# Side-chain replacements in a minibinder for centromere protein M

The target is centromere protein M, from Boreoeutheria.

Target sequence: MAVLRPQDQLPGLNTATILLVGTEDALLQQLADSMLKEDCASDLKVHLAQSLPLPSNVTRPRIDLIVFVVNLHSKYSLQNVEESLRHVDAAFFLGKVGFLATGAGRDSHCSVHRNTVLRLAQAYRSPLLFCDLEVDSFRVSMAQRLVRMLQVCAGHVPGVSALNLLSLMGSSENPSAEGL

Starting binder sequence: GELTAEERRELRRAMSEAFEIPESLAQAERRIRRMERFIRKIRRKKPALAIVLGDELENMKELAKFMAEDNQ

All structures and changes in binding described here are computed predictions, not measurements.

## The binder's third helix

The first round combines S16E and F66A, and the modelled variant is seemingly a weaker binder than its parent, the starting design. In the parent, binder S16 only grazes target S171, whereas F66, on helix 3, rests against the target's A104, R114 and F130. The variant cannot be placed reliably on the target. Losing the ring is a plausible cause, but the replacements are not separated, and neither is kept.

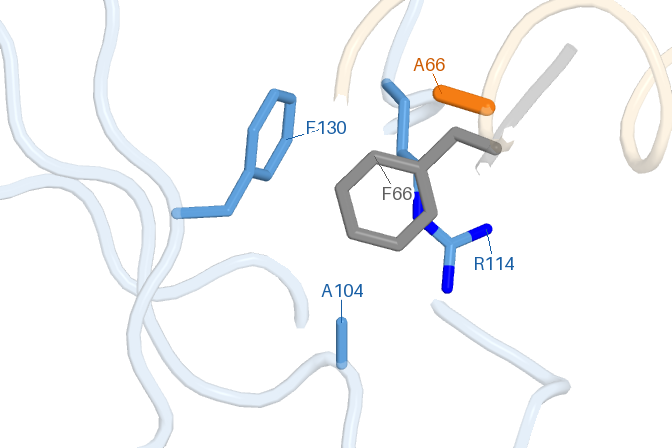
Binder F66A beside target A104, R114 and F130, with the old side chain gray, the new one orange and target residues blue. In every panel, a dashed line is a polar contact in that particular model; the text counts only contacts that most of the models share.

With F66D alone, the binder is predicted to bind less avidly than the parent, and its position is again uncertain. Aspartate might in principle pair with target R114, but it presumably cannot cover A104 and F130 as a broad, nonpolar ring does. F66 stays.

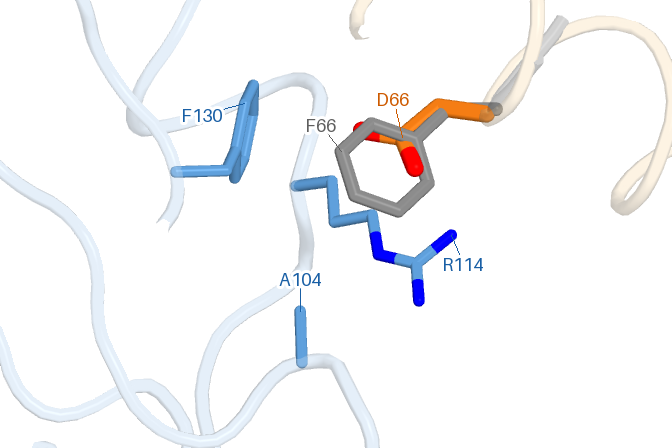
Binder F66D with target A104, R114 and F130.

Modelling suggests that L49K costs the binder affinity. The leucine, also on helix 3, lies against target V160 and L163. No dependable arrangement emerges for the variant, perhaps because a charged amine is poorly accommodated among these hydrocarbon side chains. The parent is unchanged.

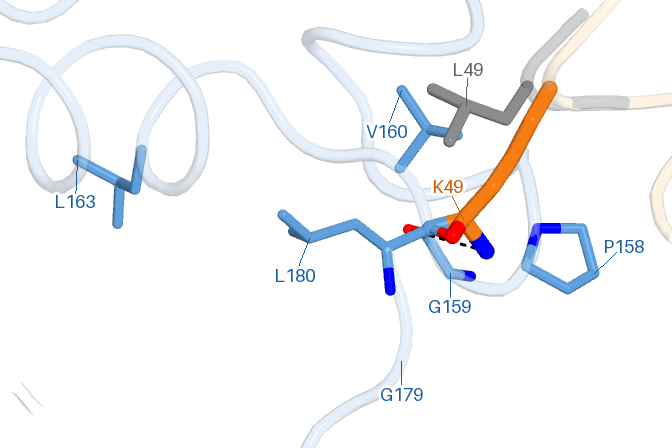
Binder L49K near target V160 and L163.

Carrying E69D, the predicted complex appears less stable than the parent. Binder E69, late in helix 3, forms a salt bridge with target R114, while the variant has no well-defined placement. Since the charge is conserved, aspartate's shorter reach or lower helix propensity may be responsible. Glutamate is retained.

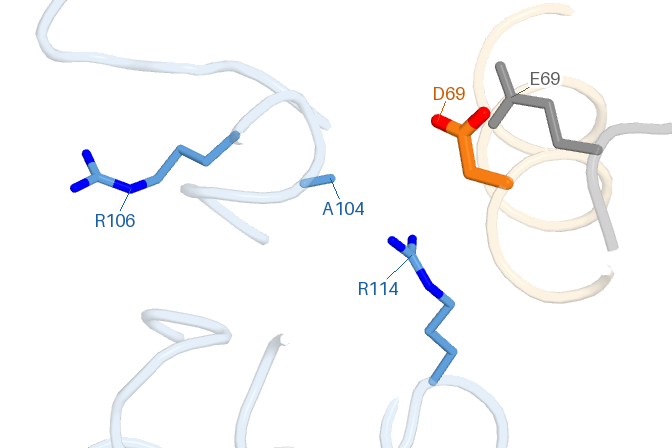
Binder E69D with target A104, R106 and R114.

The N59D variant, modelled with the target, is seemingly a stronger binder. Midway along helix 3, the asparagine hydrogen-bonds to the backbone of target L128 and touches L129. Aspartate keeps the L129 contact and exchanges the hydrogen bond for a salt bridge with target R145. That charge pairing probably outweighs the losses, which include binder D55's backbone hydrogen bond to R145. This variant becomes the parent.

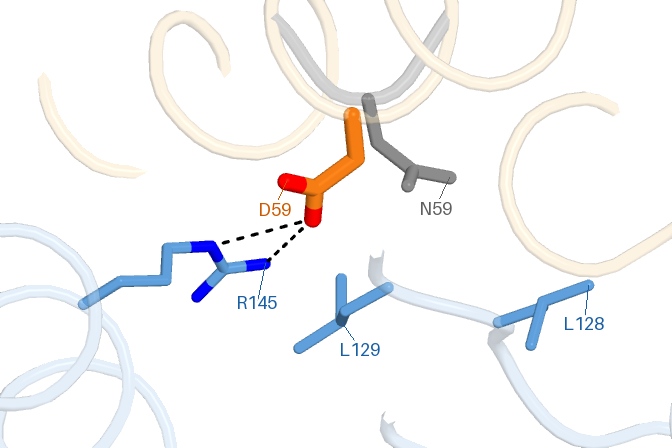
Binder N59D with target L128, L129 and R145.

## Both binding helices and the loop before helix 3

The next round pairs S16N with E56Y, and the variant is predicted to bind more avidly than the parent. On helix 1, N16 reaches target M169, where serine had no lasting partner. On helix 3, Y56 gives up glutamate's salt bridge and merely brushes target R145. The binder shifts, bringing its L11 and R12 against target L168 and moving its M15 from target L163 to L165. This reseating may explain the gain, though neither replacement can be credited alone. Both are carried forward.

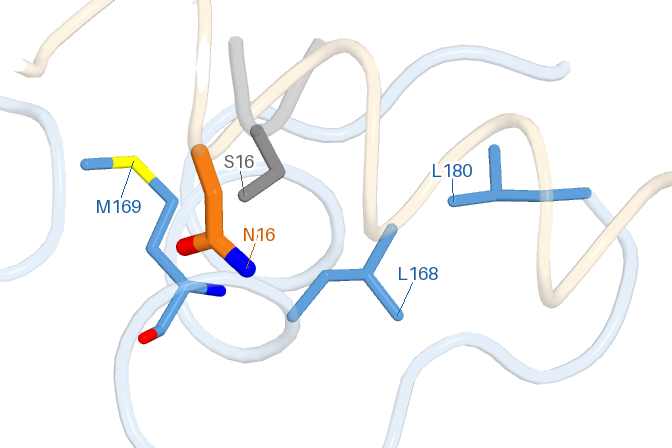
Binder S16N with target L168, M169 and L180.

Upon K46E, modelling suggests that the binder retains its affinity. Neither lysine nor glutamate at this loop position makes persistent contact with the target, which would explain why reversing the charge matters so little. The parent keeps K46.

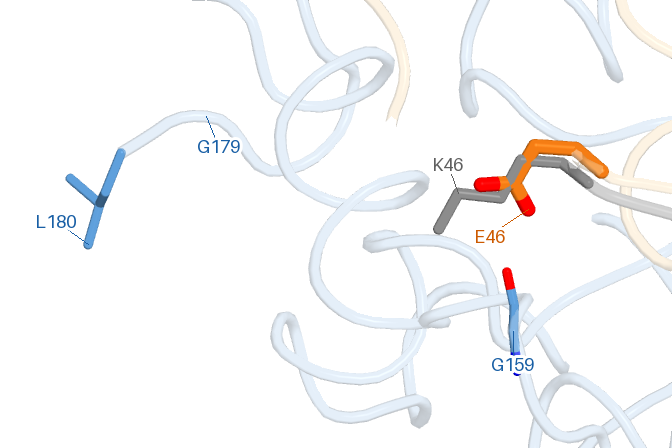
Binder K46E near target G159, G179 and L180.

With L63F and F66L together, the computed complex appears less stable than the parent. Binder F63 adds target F130 to its existing L118 contact, and L66 still meets target A104, R114 and F130. Elsewhere, binder N16 gains a hydrogen bond to the backbone of target G170, while I21 leaves target Q122. These contacts do not readily explain the decline, although the ring may simply fit better at 66. The pair is dropped.

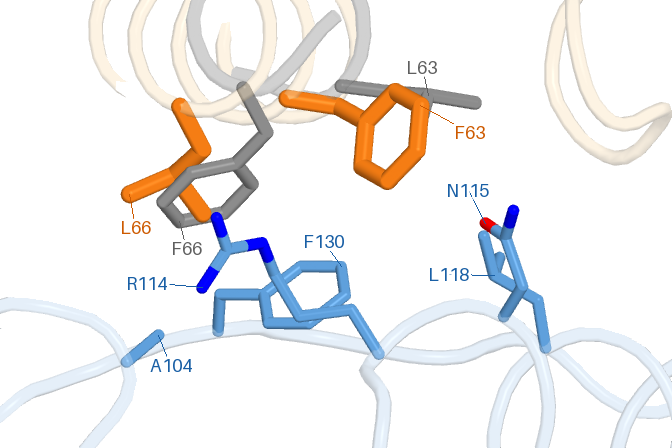
Binder L63F and F66L with target A104, R114, L118 and F130.

The modelled variant bearing D55G and E62Q is seemingly a weaker binder. Binder D55 forms salt bridges with target R145 and R148, whereas glycine offers only a backbone hydrogen bond to R145. Binder Q62 also loses the contact that glutamate made with target F130. Removing the bridges and putting flexible glycine in a helix are plausible costs, but this round isolates neither replacement. The parent stands.

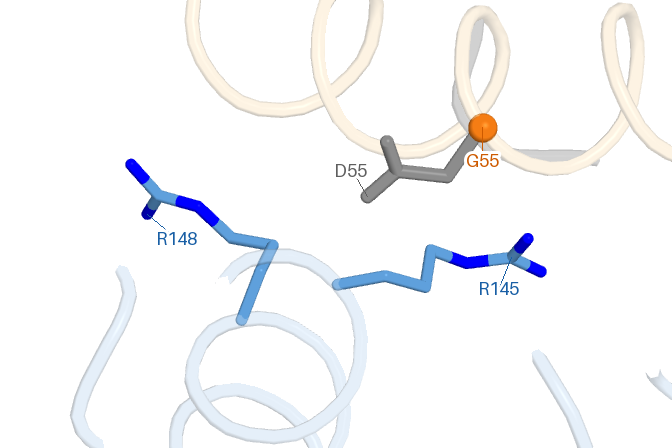
Binder D55G with target R145 and R148.

Combining M15L, F19M and F66Y gives a variant expected to bind less avidly than the parent. On helix 1, binder M15 lies against target L165, L168 and M169, none of which leucine holds. Binder M19 keeps target P127 but loses S126 and M169, while Y66 preserves phenylalanine's partners. The sparser packing of helix 1 may be responsible, though a cost from the tyrosine hydroxyl cannot be excluded. None is adopted.

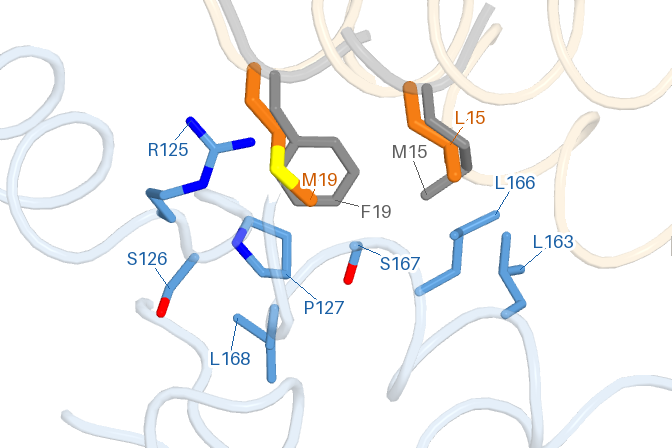
Binder M15L and F19M near target S126, P127 and L168.

## The first helix, its following loop and helix 3

Modelling suggests that I21V brings a large gain in affinity. In the loop after helix 1, isoleucine contacts target L118, R119 and Q122, while valine sits against A121 and Q122. Binder F19, D55 and D59 gain contacts with target G95, R148 and L129, respectively, although L63 leaves target L118 and D70 loses its bridge to target R114. The smaller branched side chain may let the binder settle more comfortably, but the contacts do not account for so large an effect. V21 enters the parent.

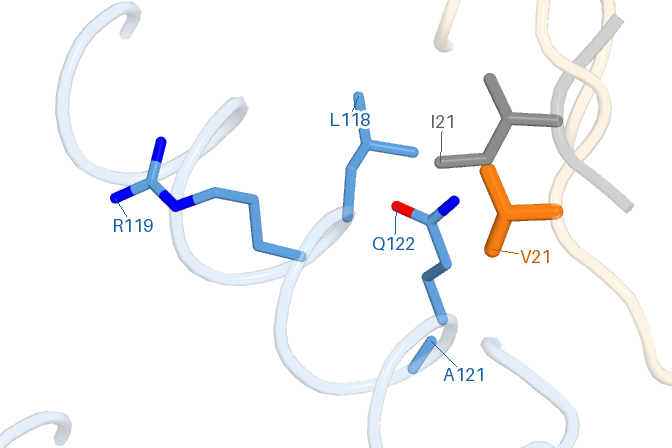
Binder I21V with target L118, R119, A121 and Q122.

Carrying R8K, A48G and M67V, the predicted complex appears far less stable than the parent. Binder K8 lacks arginine's hydrogen bond to the backbone of target L180. Binder G48 only skims target V157 and V160, where alanine rested on G159, and V67 loses methionine's faint contact with target L118. The binder also shifts. Glycine and valine both favor helices less than the residues they replace, which may add to the penalty. All are discarded.

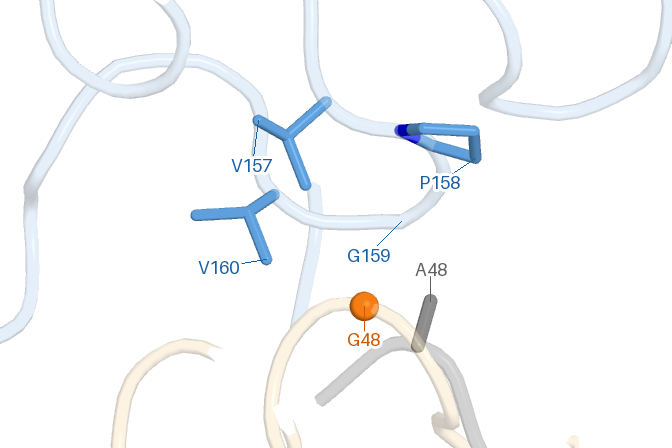
Binder A48G with target V157, P158, G159 and V160.

The modelled variant with F19L, E62Q and L63V is seemingly a stronger binder. Binder L19 keeps target P127 and trades G95 and M169 for S126. Binder Q62 now lies against target F130, which glutamate had only grazed in this parent, while V63 leaves F130 and lightly touches L118. As the binder shifts, its V21 gains contact with target L118 and a backbone hydrogen bond to Q122. The smaller side chains may permit this fit, but the gain belongs to the set, which becomes the parent. E62Q also featured in a variant predicted to be weaker, so it is not established as helpful alone.

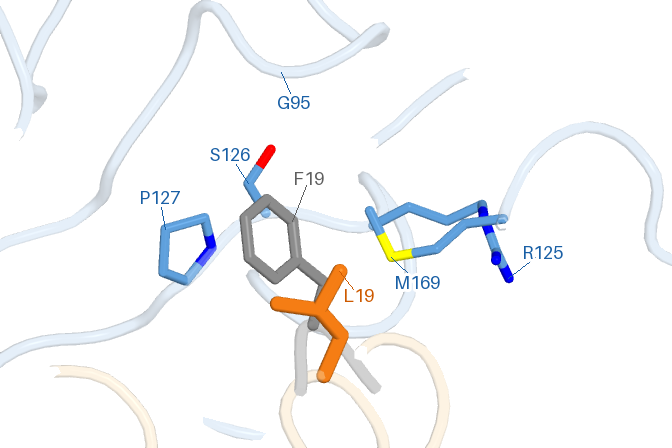
Binder F19L with target G95, S126, P127 and M169.

The E17A variant is predicted to bind about as well as the parent. Neither side chain at this helix 1 position engages the target steadily, so the charge seems dispensable in the modelled complex. The parent keeps E17.

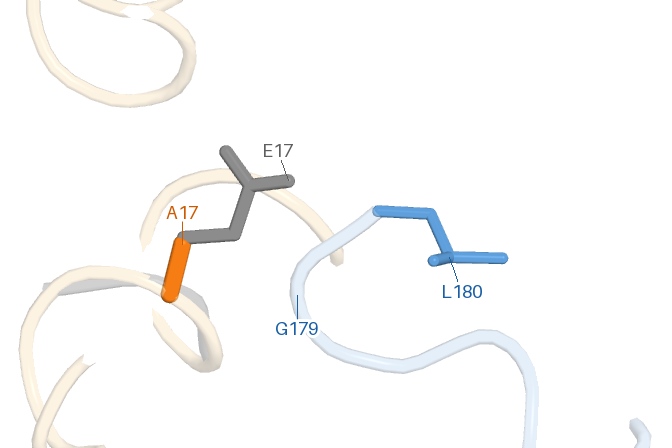
Binder E17A near target G179 and L180.

## Around the target's R114, P127 and R145

With E6N and D70K, modelling suggests that the binder loses affinity. Binder position 6 has no regular target partner before or after. At the end of helix 3, D70 pairs with target R114, whereas lysine only brushes target N115. Replacing an attraction with a like charge is the likelier cause, although it is not tested alone. Neither replacement is kept.

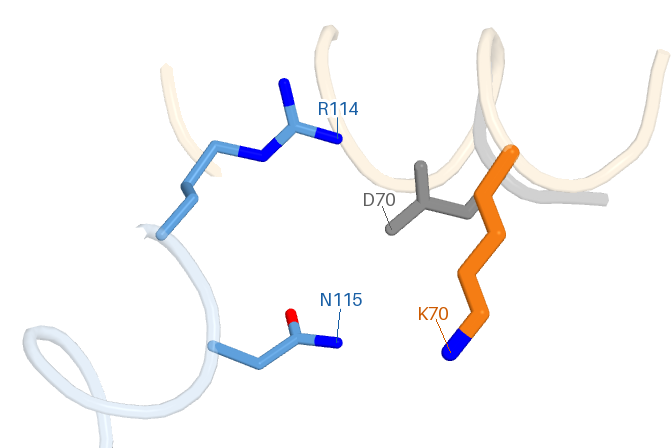
Binder D70K with target R114 and N115.

Carrying L19R, D55I and Y56Q, the computed complex appears far less stable than the parent, and the binder cannot be located with any certainty. In the parent, binder L19 and Y56 both lie against target P127, and D55 bridges target R145 and R148. The replacements put polar groups where nonpolar surfaces met the proline and remove an acid from between the arginines. Any of these could contribute, and the set is rejected.

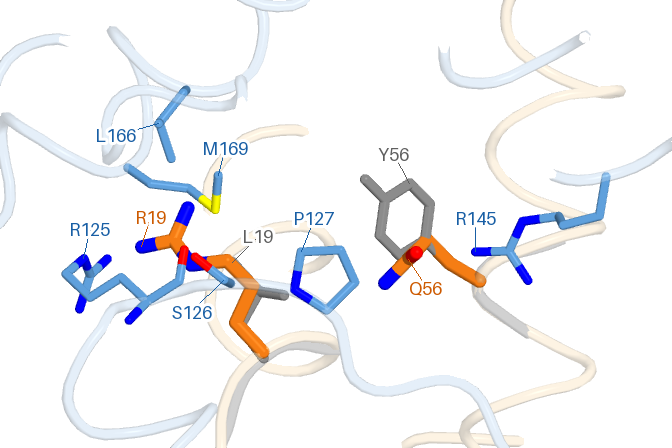
Binder L19R and Y56Q, laid onto the parent's pose, near target S126, P127 and R145.

The modelled D59W variant is seemingly a much weaker binder. Tryptophan spreads across target P127, L128 and L129 and hydrogen-bonds to the L128 backbone, but forfeits the salt bridge to target R145. The binder shifts, and its V21 and D55 lose their backbone hydrogen bonds to target Q122 and R145, respectively. As with asparagine earlier, bonding to L128 seems a poor substitute for charge pairing, and the added bulk may worsen the fit. D59 stays.

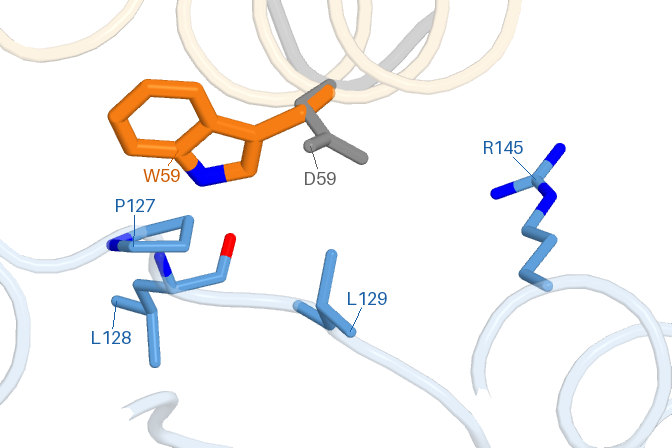
Binder D59W with target P127, L128, L129 and R145.

The Y56F variant is expected to bind about as avidly as the parent. Either ring rests against target P127, suggesting that the hydroxyl contributes little. The parent keeps Y56.

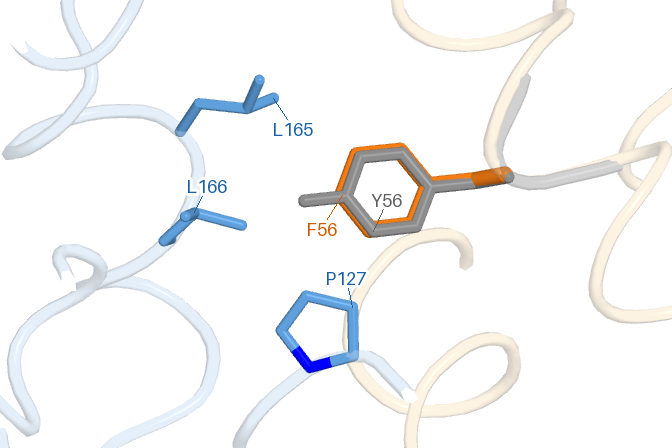
Binder Y56F with target P127, L165 and L166.

## The resulting interface

The best design carries S16N, F19L, I21V, E56Y, N59D, E62Q and L63V. It is predicted to bind far better than the starting design, and its interface is modelled with confidence.

Final binder sequence: GELTAEERRELRRAMNEALEVPESLAQAERRIRRMERFIRKIRRKKPALAIVLGDYLEDMKQVAKFMAEDNQ

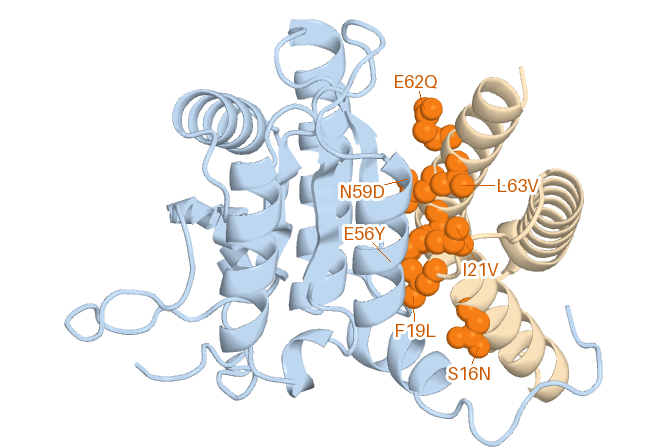
The whole final complex, with the target pale blue, the binder pale orange and side chains that differ from the start as orange spheres.

The predictions favor a binder whose third helix presents acids to the target's arginines: D55 to R145 and R148, D59 to R145, and E69 and D70 to R114. Position 69 prefers glutamate to aspartate. The evidence is most direct at 59 and 69, since 55 and 70 change only alongside other positions.

Nonpolar contacts complete the favored interface. The binder offers phenylalanine at 66 to target R114 and F130, leucine at 49 to V160, and leucine at 19 and an aromatic ring at 56 to P127. Its compact V21 fits beside target L118, R119 and Q122. Binder L11 and R12 lie against target L168, N16 hydrogen-bonds to target R125, and Q62 meets target F130, though their separate contributions are unknown.

Binder positions 17 and 46 tolerate the replacements tried. The predictions argue against lysine at 49, aspartate at 66 and tryptophan at 59 and, less directly, against removing the acids at 55 and 70 or introducing glycine into helix 3.